# Editing an antibody Fv against a xylanase CBM6 domain

Our target was the CBM6 domain of endo-1,4-beta-xylanase A from Thermoclostridium stercorarium.

Target sequence: SNIQAEDYDSSYGPNLQIFSLPGGGSAIGYIENGYSTTYKNIDFGDGATSVTARVATQNATTIQVRLGSPSGTLLGTIYVGSTGSFDTYRDVSATISNTAGVKDIVLVFSGPVNVDWFVFS

Starting Fv: VH: EVQLVQSGAEVKKPGESLKISCKGSGYTFTHFLIGWVRQMPGKGLEWMGDIAPGEGETTYSEKFKVQVTISADKSISTAYLQWSSLKASDTAMYYCARTLPGKDKYNPRALAYWGQGTLVTVSS VL: DIVMTQTPLSLSVTPGQPASISCRSSQSLLIKKGNNYLHWYLQKPGQSPQLLIYKASNRASGVPDRFSGSGSGTDFTLKISRVEAEDVGVYYCSQTFTLTSTFGQGTKVEIK

Modelled complex:
Amino acid sequence: SNIQAEDYDSSYGPNLQIFSLPGGGSAIGYIENGYSTTYKNIDFGDGATSVTARVATQNATTIQVRLGSPSGTLLGTIYVGSTGSFDTYRDVSATISNTAGVKDIVLVFSGPVNVDWFVFS
Amino acid sequence: EVQLVQSGAEVKKPGESLKISCKGSGYTFTHFLIGWVRQMPGKGLEWMGDIAPGEGETTYSEKFKVQVTISADKSISTAYLQWSSLKASDTAMYYCARTLPGKDKYNPRALAYWGQGTLVTVSS
Amino acid sequence: DIVMTQTPLSLSVTPGQPASISCRSSQSLLIKKGNNYLHWYLQKPGQSPQLLIYKASNRASGVPDRFSGSGSGTDFTLKISRVEAEDVGVYYCSQTFTLTSTFGQGTKVEIK
Repeated sequence: SNIQAEDYDSSYGPNLQIFSLPGGGSAIGYIENGYSTTYKNIDFGDGATSVTARVATQNATTIQVRLGSPSGTLLGTIYVGSTGSFDTYRDVSATISNTAGVKDIVLVFSGPVNVDWFVFS
Repeated sequence: EVQLVQSGAEVKKPGESLKISCKGSGYTFTHFLIGWVRQMPGKGLEWMGDIAPGEGETTYSEKFKVQVTISADKSISTAYLQWSSLKASDTAMYYCARTLPGKDKYNPRALAYWGQGTLVTVSS
Repeated sequence: DIVMTQTPLSLSVTPGQPASISCRSSQSLLIKKGNNYLHWYLQKPGQSPQLLIYKASNRASGVPDRFSGSGSGTDFTLKISRVEAEDVGVYYCSQTFTLTSTFGQGTKVEIK
């Protein structure tokens, strides 16, 4: 099921914000290079090789998916093209290293992007 | 001491461009949002938008989205509000304001520190 | 956008008496764990606005304890336990539940 971006267990980001979306649900934003969010106890079951994130951004950016910590093993990188604005959301997918079982996951950001949710599959 | 100091009053004609400024001091400029609020003569407060000044993420009120541009220059701790073509209806007081500290994940984004305001008068 | 409706729009108060201002939002402002994204401001005559209350009930730094906020979801109240001459001005509620913040119309408080 979808992991809500605002349901992180810990984060780094002096100006990171949680906010609600007009259509329901919540997102994180006001993200800058080097910010991160950590999600504990994500169950990959028998394995996942893909991540999809629902994102909004004015300029192209990246989101790294890492294991355990912001400096942990890089599972994959989501390349996010411009969606036209910080309030126009699109789904973006990337390949990740096959990951199984229960893991802690960290998103590491390289610049501004608003994130609603993400999911492994 | 947190301070926001805005540029001085402006008297302009319709069609002219304008860029007003808001300089922050006494805090780490990139760690807080700067919002802009309009107050037309005799009227209430209207939120126009805000900016995260580190890398420039902005949010605009739909009413103001195509009317103004919000920007920042973090090297001089300054946020800006800009019009490309002023209208008489832009006559108002414009405030900048900084948000509360974001120490927990449920940051209110409430506007805790306010500039002194910049009066903009647009008359033909 | 979330509409913020204040009542009353104008209030005349005898000094030393309590005052109460209501703010209603067009949708719930509650995010998880009791976080209501509703804030109160005072703009004294000729001055910039100042934050009084954030997240419904938290007093901002330096705000006297005669000011209190309450409410949750869609209905919120600002109370002044004993109005003083320096409390004259226009009171605004606002929401930051979504990124596109909005203010109420304002409540003018005067001394009679």

Nothing here was measured: every structure and every effect on binding came from a model.

## The contacts at target Ser20 and Gln17

Trial 1 made heavy His31Asn, heavy Ala52Gly and light Phe97Val, numbering sequentially along each chain. The old side chains rested on target Pro14, Tyr30 and Ser20, respectively. Predicted affinity increased over the start, and this became the baseline. Heavy Asn31 kept its contact, heavy Gly52 only grazed the target, and light Val97 retained just a backbone hydrogen bond. Smaller residues may have let the loops settle, since heavy Arg109 gained a hydrogen bond to target Gln17.

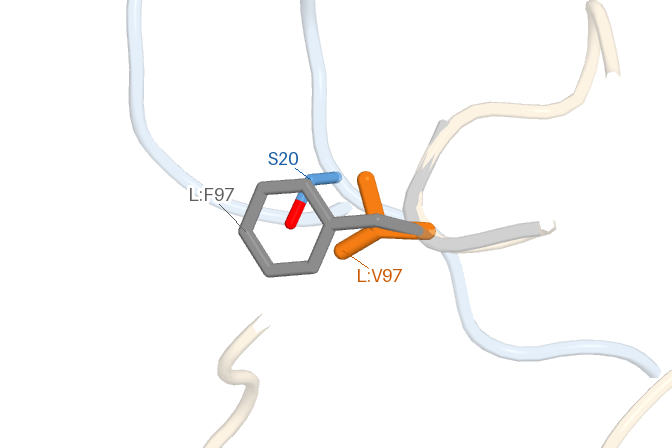
Light Phe97Val beside target Ser20, with the old side chain gray, the new one orange and the target blue. These views use one predicted model apiece and draw its polar contacts as dashes; only those that persist from model to model count as bonds in the text.

Trial 2 combined heavy Thr58Phe, heavy Arg109Ser and light Val97Tyr. The threonine had brushed target Tyr30 and Phe86, the arginine had hydrogen-bonded to Gln17 and Ile18, and the valine to Ser20. Against the baseline, the variant ranked far lower for predicted binding. It could not be placed reliably, so blaming the lost arginine bonds is only an inference.

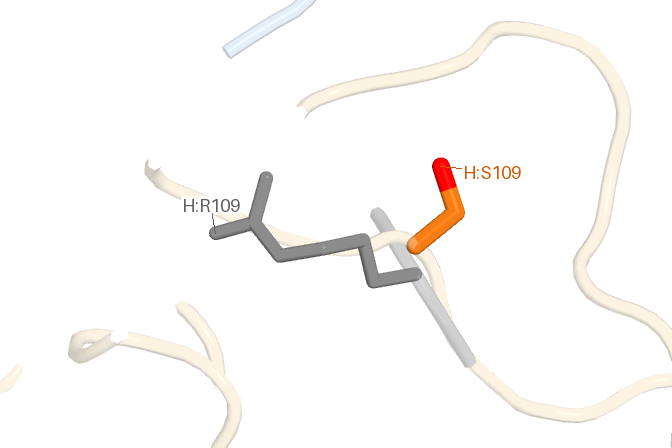
Heavy Arg109Ser, with the old binder laid onto the new pose.

Trial 3 made heavy Asn31His, Glu55Asp and Gly56Ser. The asparagine had touched target Pro14, the glutamate Glu32, Asn33 and Pro112, and the glycine nothing consistently. The computed call was essentially no change. Heavy His31 still met Pro14, and heavy Ser56 found no partner. Heavy Asp55 kept both a bond to the target's Asn33 backbone and a like charge near Glu32, plausibly preserving the balance.

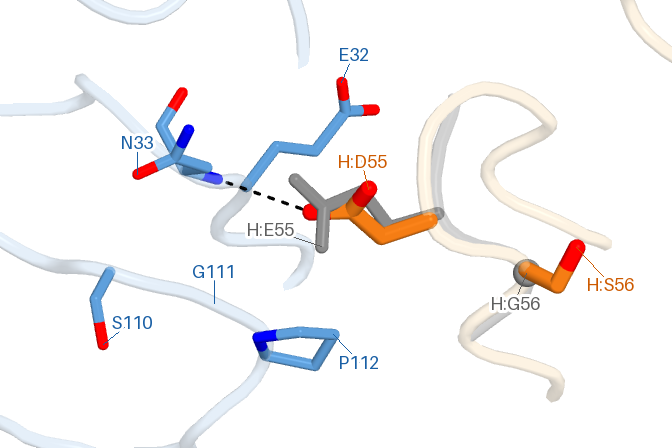
Heavy Glu55Asp and Gly56Ser near target Glu32, Asn33 and Pro112.

Trial 4 brought heavy Thr30Asn, Glu55Phe and Lys105Leu. The threonine had skimmed target Asn15 and Glu32, the glutamate had bonded to Asn33, and the lysine to the backbones of Glu6 and Tyr8. Predicted affinity fell sharply from the baseline. Heavy Phe55 packed without that bond, and heavy Leu105 lost Glu6. Leucine cannot replace an amine as a hydrogen-bond donor, which makes it a suspect, though it was never tested alone.

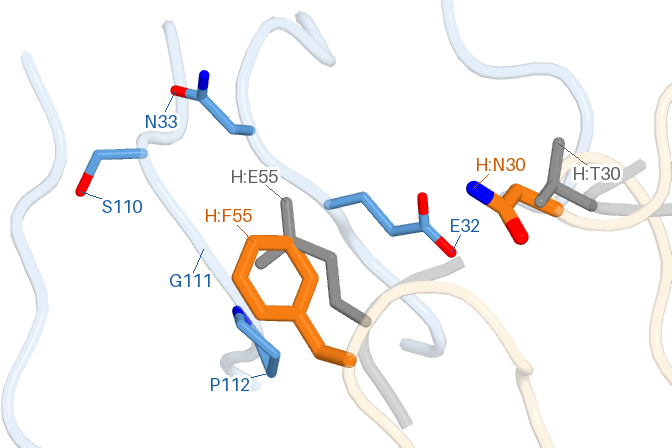
Heavy Glu55Phe and Thr30Asn with target Glu32, Asn33, Gly111 and Pro112.

Trial 5 made heavy Arg109Ile, light Ile31Met and light Val97Thr, whose predecessors had covered the target strand from Gln17 to Ser20. The variant ranked far below the baseline for modelled binding, with no trustworthy pose. Notice that both trials removing heavy Arg109 ended this way, suggesting that it anchored the strand.

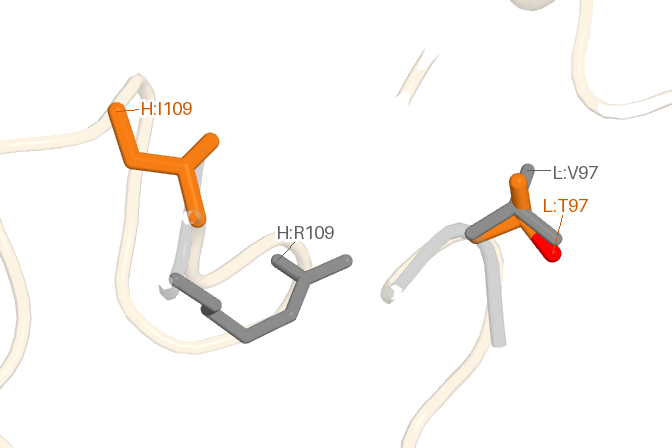
Heavy Arg109Ile and light Val97Thr, with the old binder overlaid on the new pose.

Trial 6 paired heavy Phe32His, at the fringe of target Asn15, with light Val97Phe, at the backbone bond to target Ser20. The predicted call was about even. Light Phe97 added packing on Ser20 while light Ile31 and Thr98 lost contacts, perhaps a fair trade.

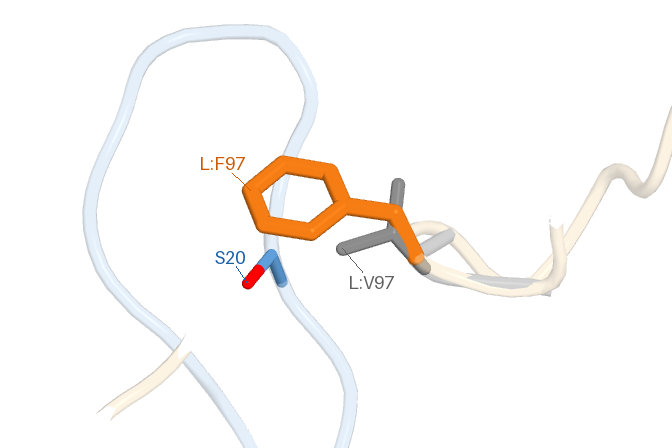
Light Val97Phe beside target Ser20.

## Heavy CDR-H2 and the target's Tyr30 loop

Trial 7 made heavy Glu57Asn and light Thr98Met. The glutamate had bonded to the target's Tyr30 backbone and leaned on Tyr30 and Phe86; the threonine had touched Ser20. Predicted affinity increased slightly, and both edits entered the baseline. Heavy Asn57 bonded to the target's Ile31 backbone instead, and light Met98 reached target Pro22. Either less negative charge near target Glu32 or extra nonpolar contact could have helped.

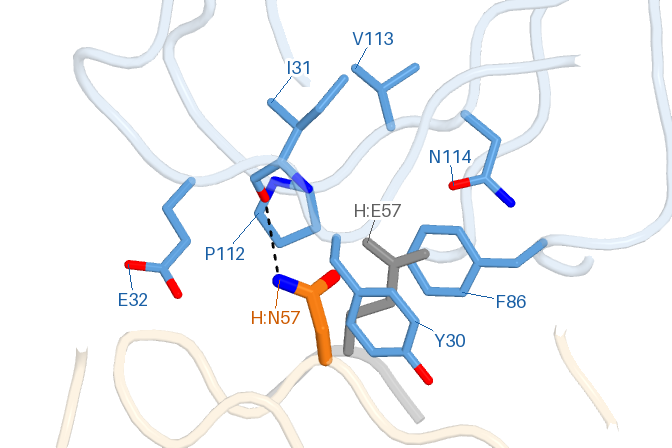
Heavy Glu57Asn among target Tyr30, Ile31, Phe86 and Pro112.

Trial 8 combined heavy Phe32His, heavy Glu55Tyr and light Val97Phe, at residues hydrogen-bonded to target Asn15, Asn33 and Ser20, respectively. The variant ranked below the baseline for predicted binding. Heavy Tyr55 lost the Asn33 bond, and light Ile31 left target Ile18 and Phe19. Several small losses may have added up.

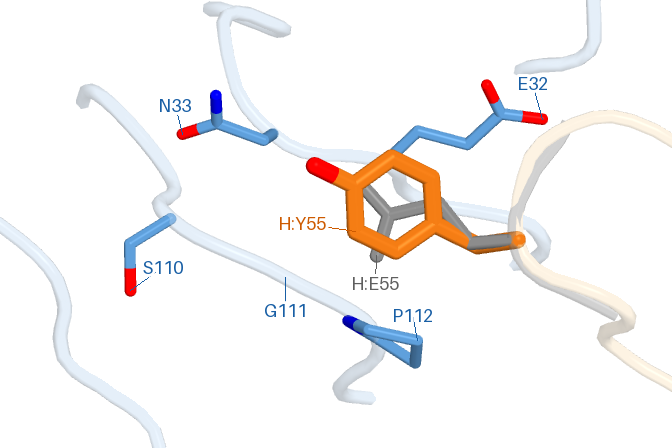
Heavy Glu55Tyr near target Glu32, Asn33 and Pro112.

Trial 9 made heavy Glu55Lys, Tyr106Trp and Asn107His. The glutamate had lain against target Glu32 and Pro112, the tyrosine against Ile18, and the asparagine had bonded to the Leu16 backbone. The computed call was a loss. You might expect heavy Lys55 to pair with target Glu32, but it hardly made contact. Heavy Trp106 kept its packing, while heavy His107 traded its predecessor's bond for contact with target Gln17, possibly part of the cost.

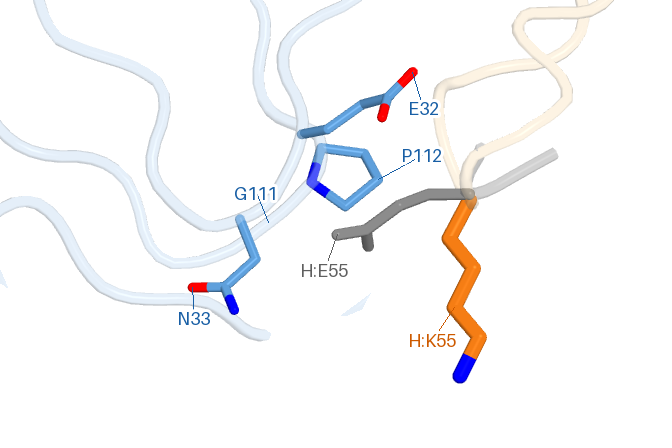
Heavy Glu55Lys near target Glu32, Asn33 and Pro112.

Trial 10 made heavy Phe32Asn and Thr59Val, where the old residues had hydrogen-bonded to target Asn15 and Tyr30. Predicted affinity stayed near the baseline. Heavy Asn32 kept the first bond, which used its backbone. Heavy Val59 packed against target Tyr30 and heavy Arg109 bonded to it, perhaps compensating for the missing hydroxyl.

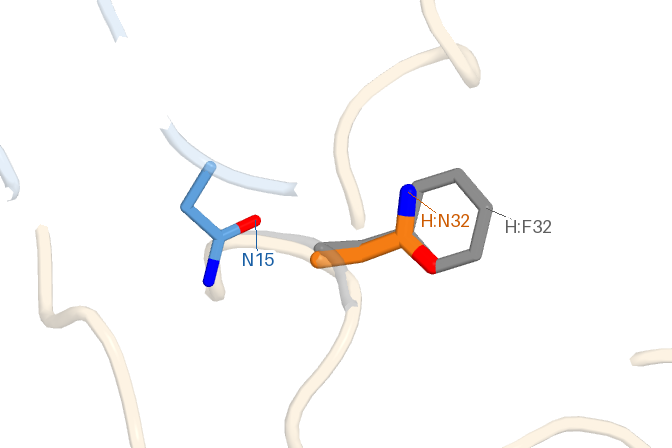
Heavy Phe32Asn beside target Asn15.

Trial 11 was heavy Asn57Gln alone. The asparagine had touched target Tyr30 and Pro112 and bonded to Ile31. The variant ranked slightly higher for predicted binding and became the baseline. Glutamine bonded to target Asn114 and the Tyr30 backbone, and lay against Tyr30 and Phe86. Its extra methylene apparently restored the original glutamate's reach without the charge.

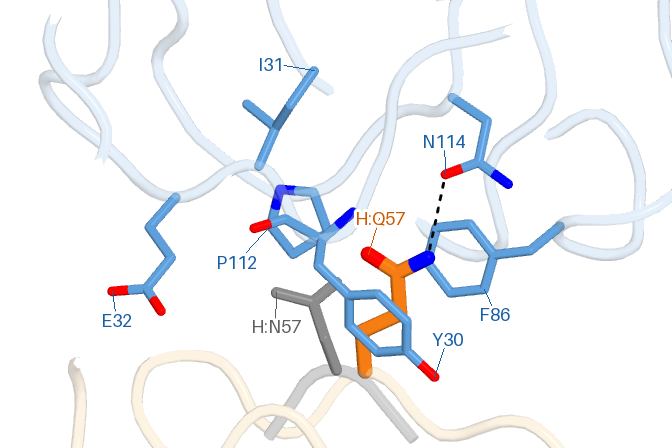
Heavy Asn57Gln among target Tyr30, Phe86 and Asn114.

## The edges at light CDR-L3 and heavy CDR-H1 and CDR-H2

Trial 12 made light Val97Tyr, where valine had offered only its backbone to target Ser20. The predicted call was a loss. Tyrosine kept that bond and added packing, but heavy Arg109 lost its bonds to target Gln17 and Ile18. The larger, polar ring may have shifted the fit along the strand.

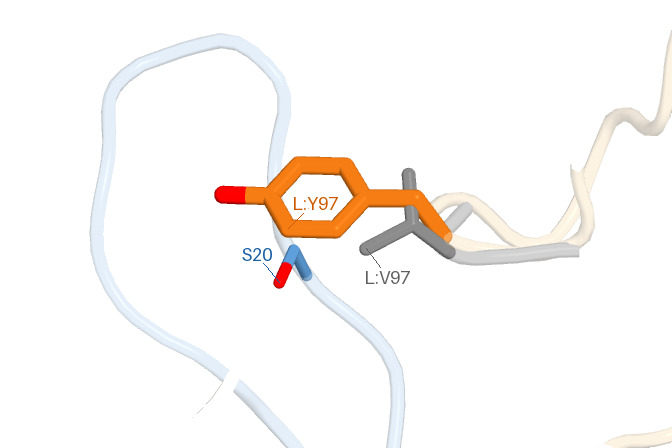
Light Val97Tyr beside target Ser20.

Trial 13 combined heavy Gly52Ala, Glu55Gly and Gly102Lys. The glycines had made little or no contact, while the glutamate had engaged target Glu32, Asn33 and Pro112. Modelled affinity was roughly maintained. Heavy Ala52 met target Tyr30, and heavy Lys102 met Pro14 and Leu16, yet heavy Gly55 and Arg109 gave up contacts. Gains and losses may have cancelled.

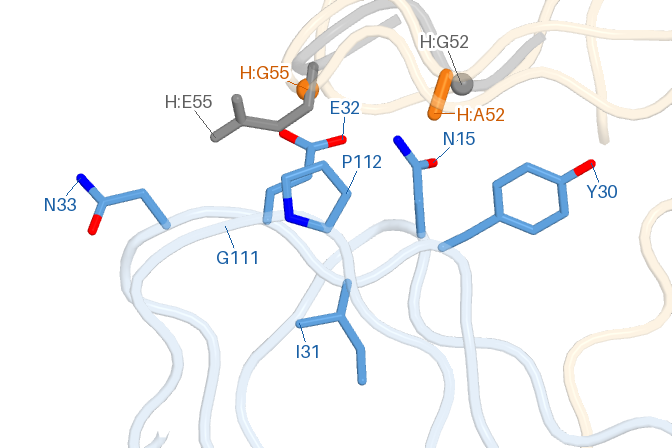
Heavy Glu55Gly and Gly52Ala with target Asn15, Tyr30, Glu32 and Pro112.

Trial 14 isolated heavy Glu55Gly, at the side chain bonded to the target's Asn33 backbone. The variant ranked about level with the baseline for predicted binding. Glycine merely brushed target Glu32 and Pro112. Perhaps the glutamate's bond had only offset the cost of sitting near another acid.

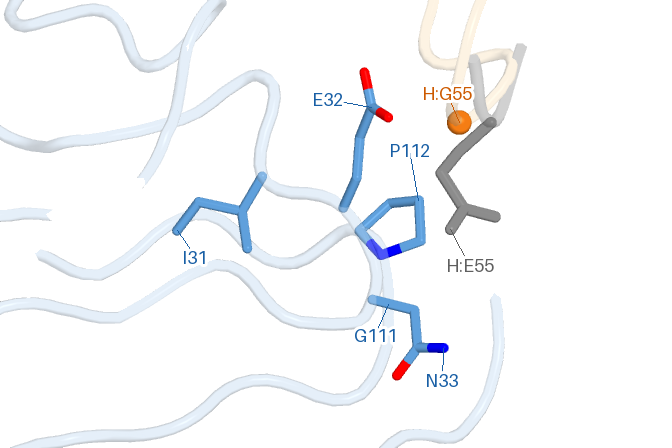
Heavy Glu55Gly near target Glu32, Asn33 and Pro112.

Trial 15 made light Val97Leu, again at the backbone bond to target Ser20. The computed call was no real change. Leucine kept the bond and added packing, while light Ile31 lost target Ile18 and Phe19, seemingly another even exchange.

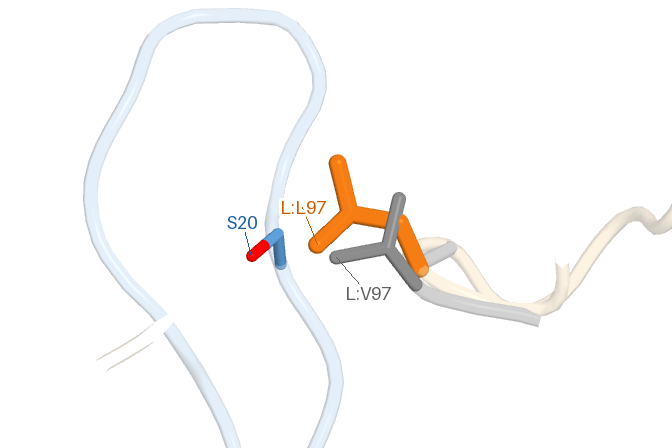
Light Val97Leu beside target Ser20.

Trial 16 made light Val97Leu, Met98Thr and Leu99Arg. The valine had bonded to target Ser20, the methionine had covered Ser20 and Pro22, and the leucine Phe19 and Tyr30. Predicted affinity decreased from the baseline. Light Arg99 formed a salt bridge with target Asp87 but left Tyr30, and light Thr98 fell short of Pro22. The ion pair probably did not repay the lost packing and the rearranged bonds of heavy Gln57.

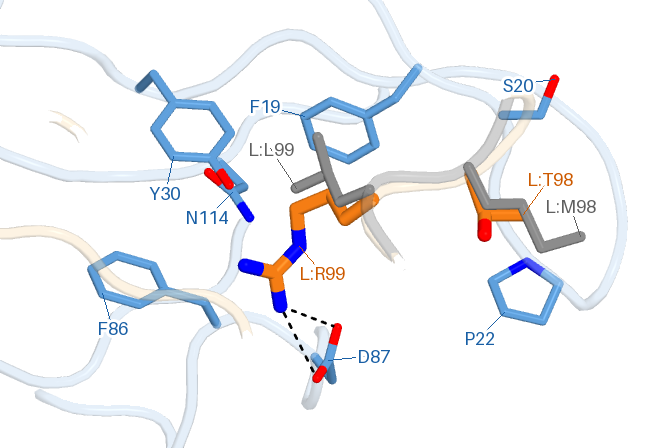
Light Leu99Arg and Met98Thr with target Phe19, Ser20, Pro22, Tyr30 and Asp87.

Trial 17 took heavy Glu55Tyr alone, at the contact with target Glu32, Asn33 and Pro112. It ranked about equally with the baseline for modelled binding. Tyrosine lay against the same residues without the hydrogen bond, suggesting that trial 8's loss depended on the combination or on the earlier baseline.

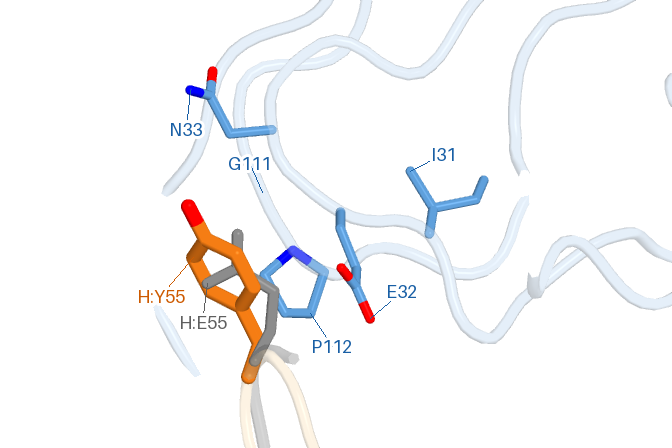
Heavy Glu55Tyr with target Glu32, Asn33 and Pro112.

Trial 18 isolated heavy Phe32His, where phenylalanine had scarcely reached target Asn15. The predicted call was essentially no change. Histidine was just as peripheral, likely leaving little to gain or lose.

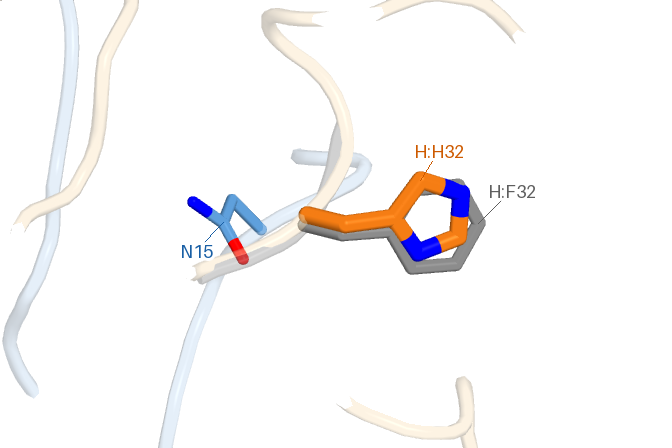
Heavy Phe32His beside target Asn15.

## The whole interface

The best design came from trial 11 and ranked far above the start for predicted binding. It carried heavy His31Asn, Ala52Gly and Glu57Gln, with light Phe97Val and Thr98Met.

Its sequence: VH: EVQLVQSGAEVKKPGESLKISCKGSGYTFTNFLIGWVRQMPGKGLEWMGDIGPGEGQTTYSEKFKVQVTISADKSISTAYLQWSSLKASDTAMYYCARTLPGKDKYNPRALAYWGQGTLVTVSS VL: DIVMTQTPLSLSVTPGQPASISCRSSQSLLIKKGNNYLHWYLQKPGQSPQLLIYKASNRASGVPDRFSGSGSGTDFTLKISRVEAEDVGVYYCSQTVMLTSTFGQGTKVEIK

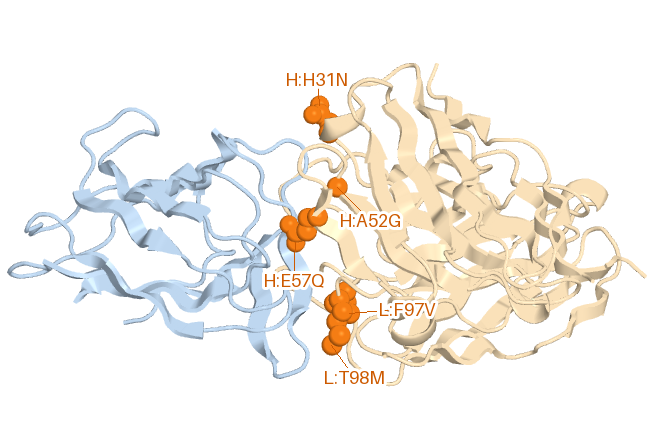
The final complex, with the target pale blue, the binder pale orange and side chains that differ from the start as orange spheres.

So what did this target want? The predictions favored long, basic hydrogen-bond donors in CDR-H3: heavy Arg109 at target Gln17 and Ile18, and heavy Lys105 at target Glu6 and Tyr8, although neither was edited alone. Around target Tyr30, they favored a neutral amide with glutamine's reach at heavy 57. Nonpolar light Met98 and Leu99 seemed to suit target Pro22, Phe19 and Tyr30. Light Lys32 paired with target Glu6 and Asp7, but its importance went untested.

Light 97 bonded through its backbone, and valine or leucine served, while heavy 32 and 55 tolerated quite different side chains. The predictions argued against tyrosine at light 97, and against combinations that removed the basic CDR-H3 residues or traded light-chain packing for a salt bridge.